A histidine sits midway across the binding site, on a strand of the target, a ubiquitin-like domain-containing protein from Percomorphaceae. The binder is a nanobody. All structures and binding outcomes here are computed predictions, not assay results.

Target sequence: MGKIYQVTVHGLRGEKMNIDLCNTEEQMQKMTVRQLKEKIADRLPETAGQENVRLIFTDKMLEGDTTLLTEYGIQHMSVIHLVIKVPGGLKA

Starting nanobody: EVKLVESGGGLVQPGGSLRLSCAASGSTSSLSKEGWYRQTPGKQRDLVADITSSGFTFYGDSVKGRFTISRDNTKNTVYLQMNSLKPEDTAVYYCYGLSLGLDFYWGQGTQVTVSS

Structure prediction before any mutation:
């Protein structure tokens, strides 16, 4: 029926997962950084709290929880770098 | 603090092979990922392949099985072996590095053209 819009998340220790975002273009145009972080936390419990996650698309840090993903140029099947913050610094 | 220099691009026929090299200098021990993006005119840069400091590799779906990324730690150089090249692989290929401090570094880009 409808297309499932996804991104691929690629971490520092070989984490690789497809994250389902939404199933309509209209929803995709409204998807925010906060919503992406929430969906990642559903798949990686250690990222709960959202402040523990740093996301990078190409060479841009994803900042501003209300900023739309499309403002960064993120689209279906974009690859997002993931860094998880842990006590004492960033997770290697 | 990190400088990246690509080499190995060029013109090749469909089905051919090329090997790209990316030599890194400077604070290279801070790099957590190294690899390649590519860009065609009017489009965003797309991740082609990368390798983490731990040796984990990633390949974009369109190149998986045809491209191989590797690293020579003694030379601080990352290689992209590109086999079975197709016209749609035509692009400028950019070496990149991502540091633990979240700094992103780009090379100058090298043109790869796949055409008969």
């Amino acid at each position: 029926m409808g297309k499932i819009y996804q991104v691929t998340v690629h971490g520092l220790r070989g984490e690789k997962m497809n994250i389902d975002l939404c199933n309509t273009e209209e929803q995709m145009q409204k998807m925010t950084v906060r919503q992406l972080k929430e969906k990642i936390a559903d798949r990686l419990p250690e990222t709960a709290g959202q402040e523990n996650v740093r996301l990078i698309f190409t060479d841009k840090m994803l900042e501003g929880d209300t900023t739309l993903l499309t403002e960064y140029g993120i689209q279906h099947m974009s690859v997002i770098h993931l860094v998880i913050k842990v006590p004492g610094g960033l997770k290697a | 603090e990190v400088k990246l220099v690509e080499s190995g691009g060029g013109l090749v026929q469909p089905g051919g092979s090329l090997r790209l090299s990316c030599a890194a200098s400077g604070s290279t021990s801070s790099l957590s990922k190294e690899g390649w993006y590519r860009q065609t005119p009017g489009k965003q840069r797309d991740l082609v392949a990368d390798i983490t400091s731990s040796g984990f590799t990633f390949y974009g779906d369109s190149v998986k099985g045809r491209f191989t990324i590797s690293r020579d730690n003694t030379k601080n150089t990352v290689y992209l072996q590109m086999n079975s090249l197709k016209p749609e692989d035509t692009a400028v290929y950019y070496c990149y590095g991502l540091s633990l401090g979240l700094d992103f570094y780009w090379g100058q880009g090298t043109q790869v053209t796949v055409s008969s």

Numbering runs sequentially along each chain, not by an antibody scheme, and mutations are always in the binder. That histidine, target His81, initially hydrogen-bonds to binder Lys33 and Tyr37. CDR1 and CDR2 cover target His10 and Leu12, while CDR3 lies across target Ile56, Thr58 and Asp59. Each mutant is made from, and compared with, the incumbent: the best design so far.

If we introduce Ser32Ile/Phe56Tyr/Leu100Arg, should we expect the binder to improve?

Prediction: Yes, improvement is expected, and this mutant becomes the incumbent. Ile32 keeps serine's contact with target Leu12, and Tyr56 keeps phenylalanine's with target Arg13 and Gly14. Arg100 finds no steady partner, where leucine grazed the target. Isoleucine may suit the hydrophobic Leu12 better, but its effect is not isolated.

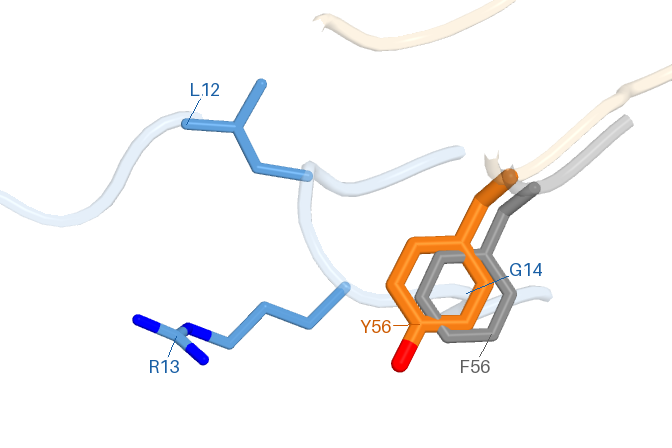
Phe56Tyr beside target Leu12, Arg13 and Gly14, with the old side chain gray, the new one orange and the target's residues blue. Here and below, any dashes link polar atoms that lie close in one sampled model; a bond that most other predictions lack is treated as absent in the text.

Is Lys33Phe/Ser99Asp a gain or a loss for binding, in your view?

Prediction: Seemingly a gain, and both mutations carry forward. Phe33 gives up lysine's hydrogen bonds to the target's His10 backbone and His81, and rests against His10, Gly11, Leu12 and His81. That last histidine now bonds to binder Asp50 and Tyr96 instead of Tyr37. Position 99 makes no lasting contact either way, so the aromatic ring is the likelier, though unproven, contributor.

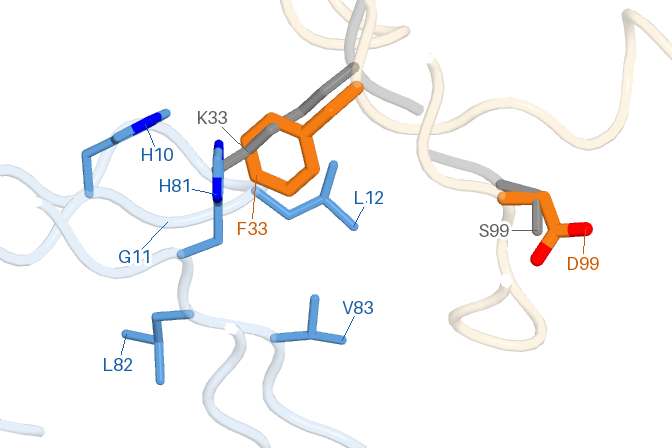
Lys33Phe/Ser99Asp with target His10, Gly11, Leu12 and His81.

Does Thr52Trp/Ser53Phe bind more tightly or more loosely than the incumbent?

Prediction: Far more loosely, as modelled. In the incumbent, Thr52 sits against target Leu12 and Ser53 brushes it. Two large rings may not fit there, but the mutant cannot be placed reliably, so crowding is only an inference.

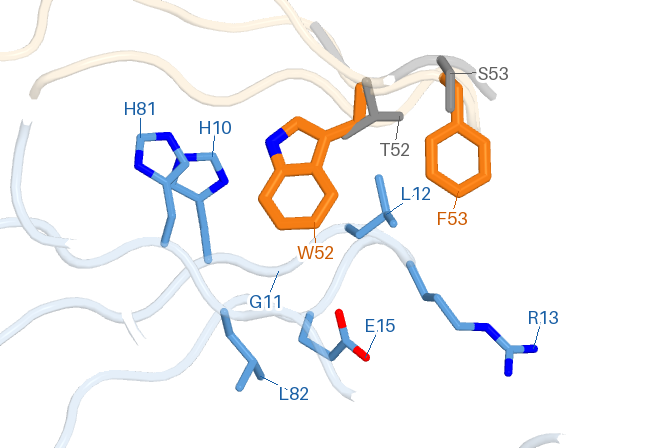
Thr52Trp/Ser53Phe laid onto the earlier design's pose, near target His10, Leu12 and Arg13.

Pick the word for the binding of Thr52Ile/Ser54Asp/Leu98Lys: stronger or weaker?

Prediction: Much weaker, with no dependable computed pose. Beforehand, Thr52 meets target Leu12, Ser54 has no steady partner and Leu98 skims target Ile56. A charge near that isoleucine could be costly, as could replacing Thr52 again.

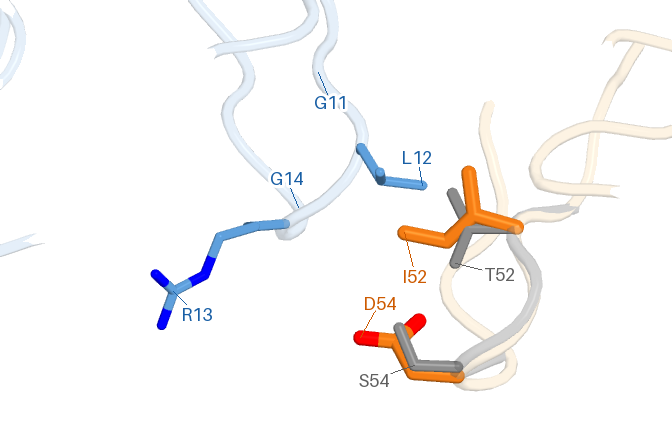
Thr52Ile/Ser54Asp laid onto the earlier design's pose, near target Gly11 through Gly14.

True or false: Ser54Tyr/Thr57Phe/Arg100Asp strengthens binding.

Prediction: True, predicted binding improves, and this becomes the incumbent. Unlike serine, Tyr54 reaches target Leu12 and Arg13, hydrogen-bonding to the latter; a ring with a polar tip plausibly suits this mixed surface. Asp100 gains contact with target Leu90, while position 57 loses its backbone bond to target Lys16. Hydrogen bonds also form from the binder's Ser29 backbone to target Lys91, and from Thr52 to the target's Leu12 backbone.

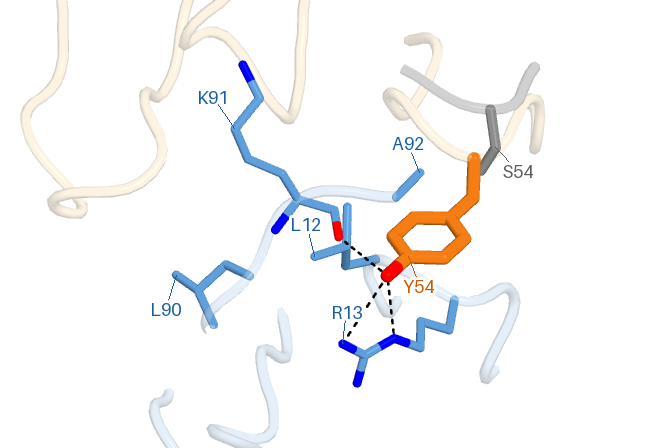
Ser54Tyr with target Leu12, Arg13 and Leu90 through Ala92.

Any binding benefit from Tyr56Arg/Leu102Asn?

Prediction: None; it is a large predicted liability. Leu102 lies against target Arg54, Met61, Val83 and Leu90, of which asparagine keeps only Met61. Arg56 retains target Gly14 but loses Arg13. Lost hydrophobic packing and repulsion between arginines could both contribute.

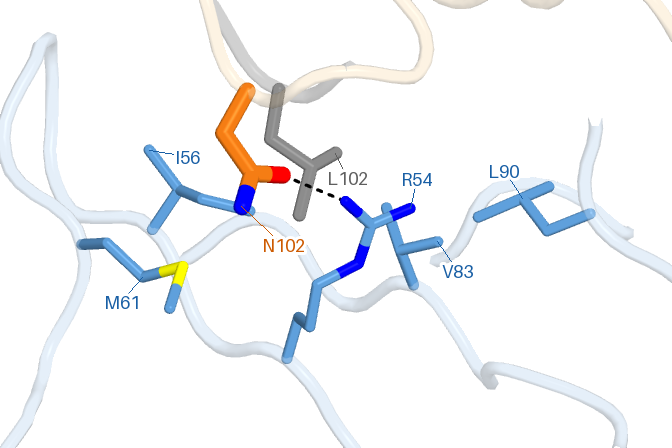
Leu102Asn among target Arg54, Ile56, Met61, Val83 and Leu90.

If we introduce Ser53Ile/Leu102Ala/Phe104Tyr, should we expect improvement?

Prediction: No, expect a steep decline. Ala102 only grazes the patch that leucine fills, and position 53 stays marginal. Tyr104 keeps phenylalanine's contacts and adds hydrogen bonds to the target's Thr58 backbone and His81, while binder Trp106 loses its bond to target Asp59. The new bonds apparently cannot offset the losses.

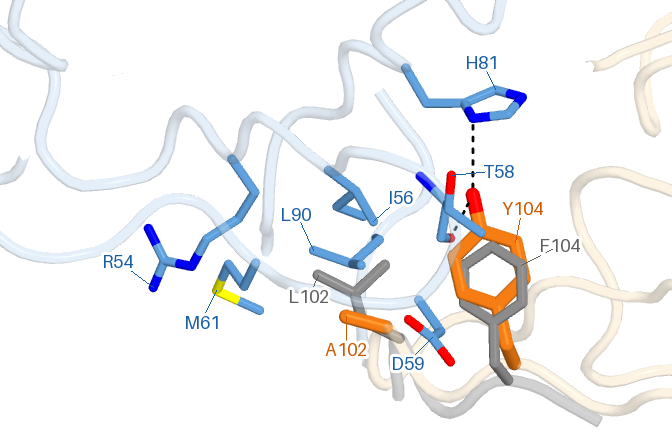
Leu102Ala/Phe104Tyr with target Ile56, Thr58, Asp59, Met61 and His81.

Would you call Ser29Val/Phe58Leu/Tyr96His a gain or a loss?

Prediction: Seemingly a heavy loss. Val29 drops the backbone bond to target Lys91. Leu58 keeps target His10 and Val79 and adds Lys16. His96 bonds to the target's Thr58 backbone instead of His81, and binder Phe104 shifts from target Thr58 toward Lys60. Disturbing this central arrangement may be the cost.

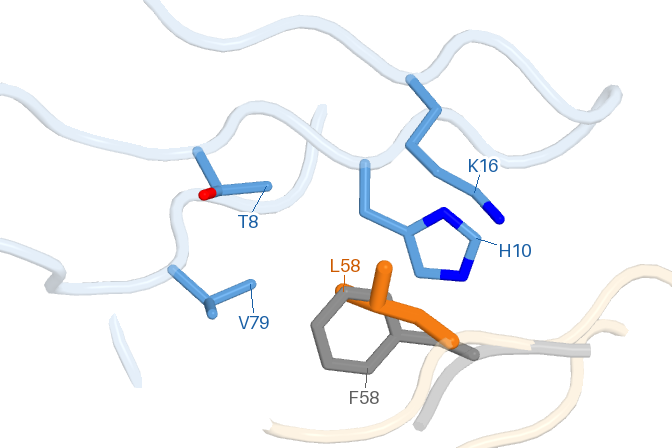
Phe58Leu with target Thr8, His10, Lys16 and Val79.

Does Ser30Trp/Phe104Arg hold the target more tightly or more loosely than the incumbent does?

Prediction: Much more loosely, and its modelled placement is uncertain. Ser30 hardly reaches target Lys91, whereas Phe104 covers target Ile56, Thr58 and Asp59. Arginine may be a poor substitute for that ring despite the nearby acid, though the tryptophan could also interfere.

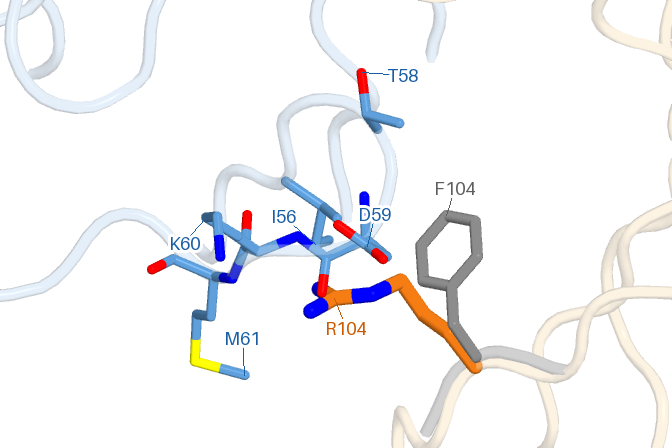
Phe104Arg laid onto the earlier design's pose, near target Ile56, Thr58 and Asp59.

Pick the word for Ser29Asp/Asp100Gly: stronger or weaker?

Prediction: Neither; computed binding is about equal, and the incumbent stays. Asp29 loses the backbone bond to target Lys91 and just brushes Ala92. Gly100 retains only a glancing contact with target Leu90. These contacts with the target's tail therefore seem dispensable.

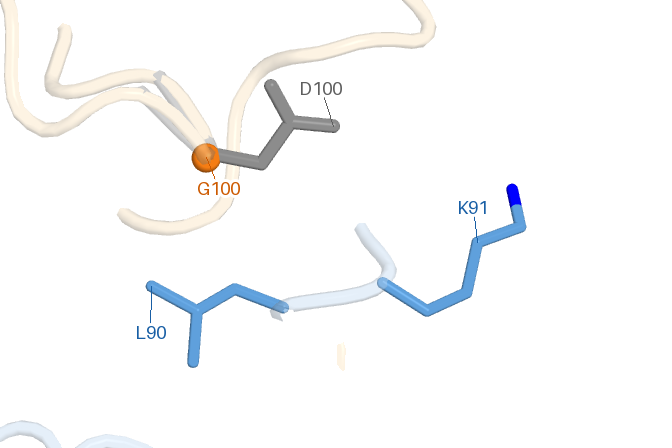
Asp100Gly beside target Leu90 and Lys91.

True or false: Phe33Ser/Tyr56Val/Asp100Ile strengthens binding.

Prediction: False; predicted binding gets far weaker, and no trustworthy pose emerges. The mutant removes one ring from target His10, Gly11, Leu12 and His81, and another from Arg13 and Gly14. Those losses probably outweigh the change beside target Leu90, where glycine is tolerated.

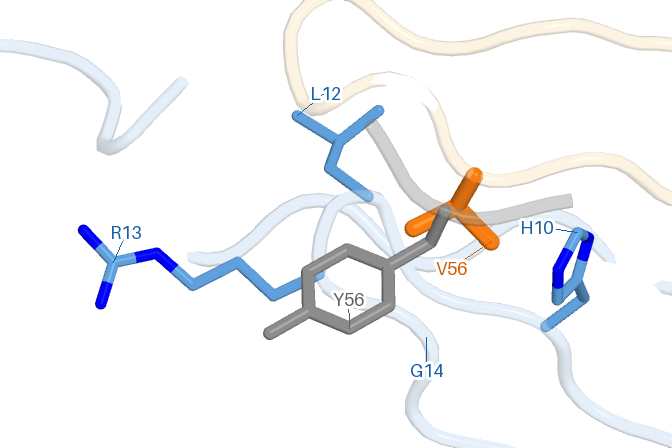
Tyr56Val with target His10, Leu12, Arg13 and Gly14.

Any binding benefit from Phe33Tyr/Leu102Asn/Phe104Ile?

Prediction: None; expect a severe penalty. Three packing residues change together, opposite target His10, Met61 and Ile56 respectively, and there is no reliable structure to explain the result. Leu102Asn again accompanies a decline, so tyrosine at 33 cannot be judged alone.

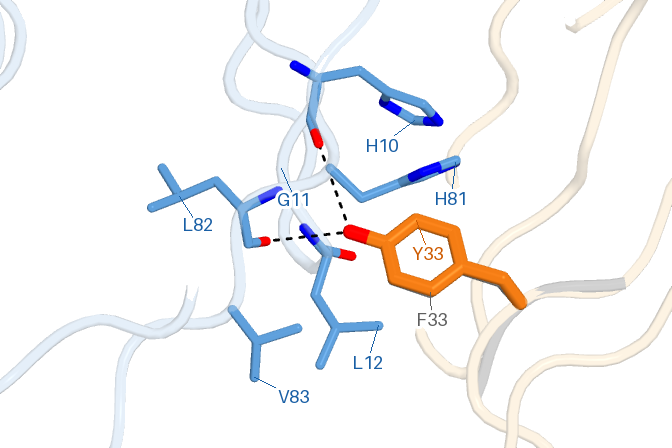
Phe33Tyr with target His10, Gly11, Leu12 and His81.

If we introduce Phe33Arg/Asp100Arg, should the binder improve?

Prediction: No, expect a sharp decline. Arg33 still touches target Leu12 and hydrogen-bonds to His81 and the Gly11 backbone, but binder Asp50 loses its bonds to both target histidines. Position 100 keeps target Leu90. Arginine at 33 seems to disrupt a network that phenylalanine supports.

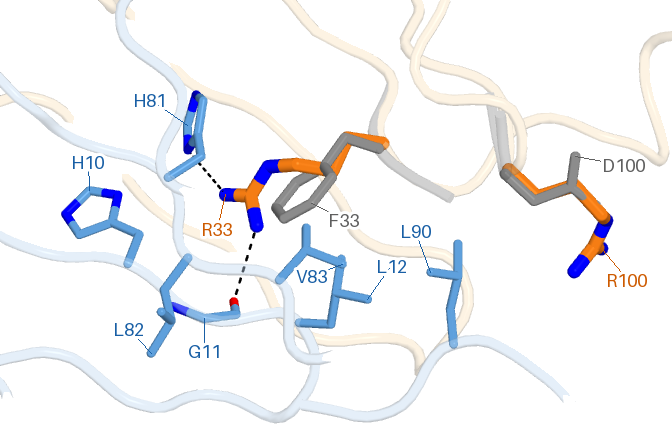
Phe33Arg/Asp100Arg with target His10, Gly11, Leu12, His81 and Leu90.

In your view, is Asp50Glu/Tyr54Trp/Phe104Tyr a gain or a loss?

Prediction: Seemingly a large loss. Glu50 keeps both histidine bonds, and Tyr104 again adds bonds to target Thr58 and His81. Trp54 retains its packing and reaches target Ala92 but loses the Arg13 hydrogen bond, while binder Phe58 leaves target Val79. These contacts do not readily explain so large a drop.

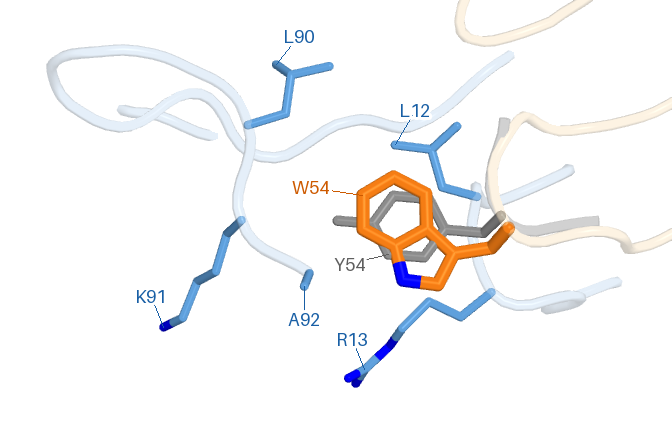
Tyr54Trp with target Leu12, Arg13 and Ala92.

Would Asp50Ala/Tyr56Gly/Tyr96Asn bind more tightly or more loosely than the incumbent?

Prediction: Far more loosely, with no convincing modelled complex. Alanine cannot make Asp50's bonds to target His10 and His81, glycine has no ring to lay against target Arg13 and Gly14, and asparagine may be too short to replace Tyr96's bond to target His81.

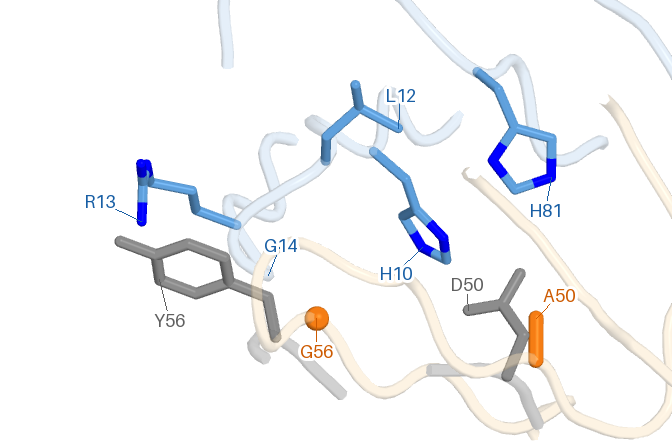
Asp50Ala/Tyr56Gly with target His10, Arg13, Gly14 and His81.

Choose the word for Ile32Tyr/Phe33Thr/Asp50His: stronger or weaker?

Prediction: Much weaker, as computed. Tyr32 keeps target Leu12 and adds Leu90, but Thr33 holds none of phenylalanine's contacts. His50 bonds to target His10 while merely touching His81, and binder Tyr54 loses its bond to target Arg13. A poorer fit around the histidines is a plausible cause.

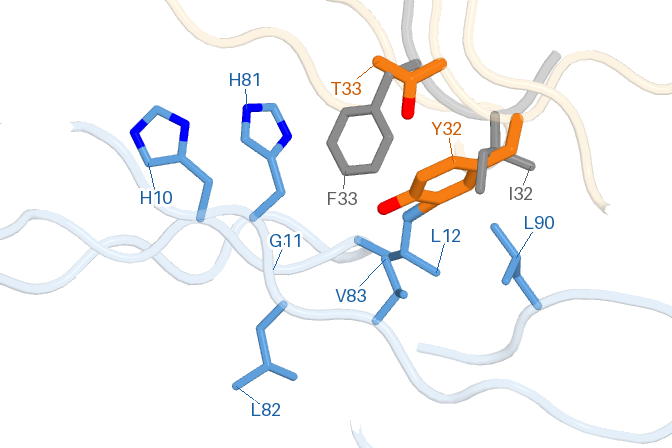
Ile32Tyr/Phe33Thr with target His10, Leu12, His81 and Leu90.

True or false: Ile32Leu/Tyr54Gly strengthens binding.

Prediction: False; modelled binding gets weaker. Leu32 preserves the contact with target Leu12, whereas Gly54 loses tyrosine's packing and its hydrogen bond to target Arg13. The missing tyrosine is the likelier explanation.

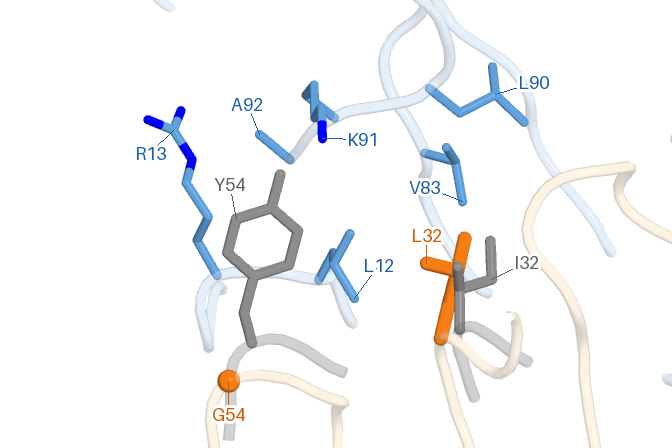
Ile32Leu/Tyr54Gly with target Leu12, Arg13 and Leu90.

The best design overall is the incumbent established by Ser54Tyr/Thr57Phe/Arg100Asp. Relative to the start it carries Ser32Ile/Lys33Phe/Ser54Tyr/Phe56Tyr/Thr57Phe/Ser99Asp/Leu100Asp, and it is predicted to bind far better, with a confidently modelled interface.

Final nanobody: EVKLVESGGGLVQPGGSLRLSCAASGSTSSLIFEGWYRQTPGKQRDLVADITSYGYFFYGDSVKGRFTISRDNTKNTVYLQMNSLKPEDTAVYYCYGLDDGLDFYWGQGTQVTVSS

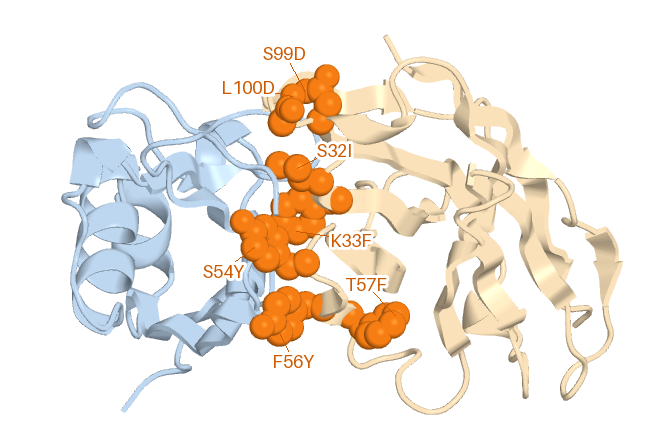
The whole final complex, target pale blue and binder pale orange, with side chains that differ from the start as orange spheres.

Because every mutant combines mutations, the preferences at single positions are inferences. Around target His10 and His81, the predictions favor a nonpolar ring at binder position 33, hydrogen bonds from Asp50 and Tyr96, and Phe58 alongside. Along target Leu12 to Gly14, they favor hydrophobic Ile32, compact Thr52 and tyrosines at 54 and 56. Binder Leu102 supplies hydrophobic packing against target Met61, Val83 and Leu90, while the rings of Phe104 and Trp106 cover target Thr58 and Asp59. Binder positions 29 and 100 appear more forgiving. The predictions argue against paired bulky rings at 52 and 53, small or polar residues at 102, stripping the interface of its aromatic side chains, and trading established packing for extra hydrogen bonds.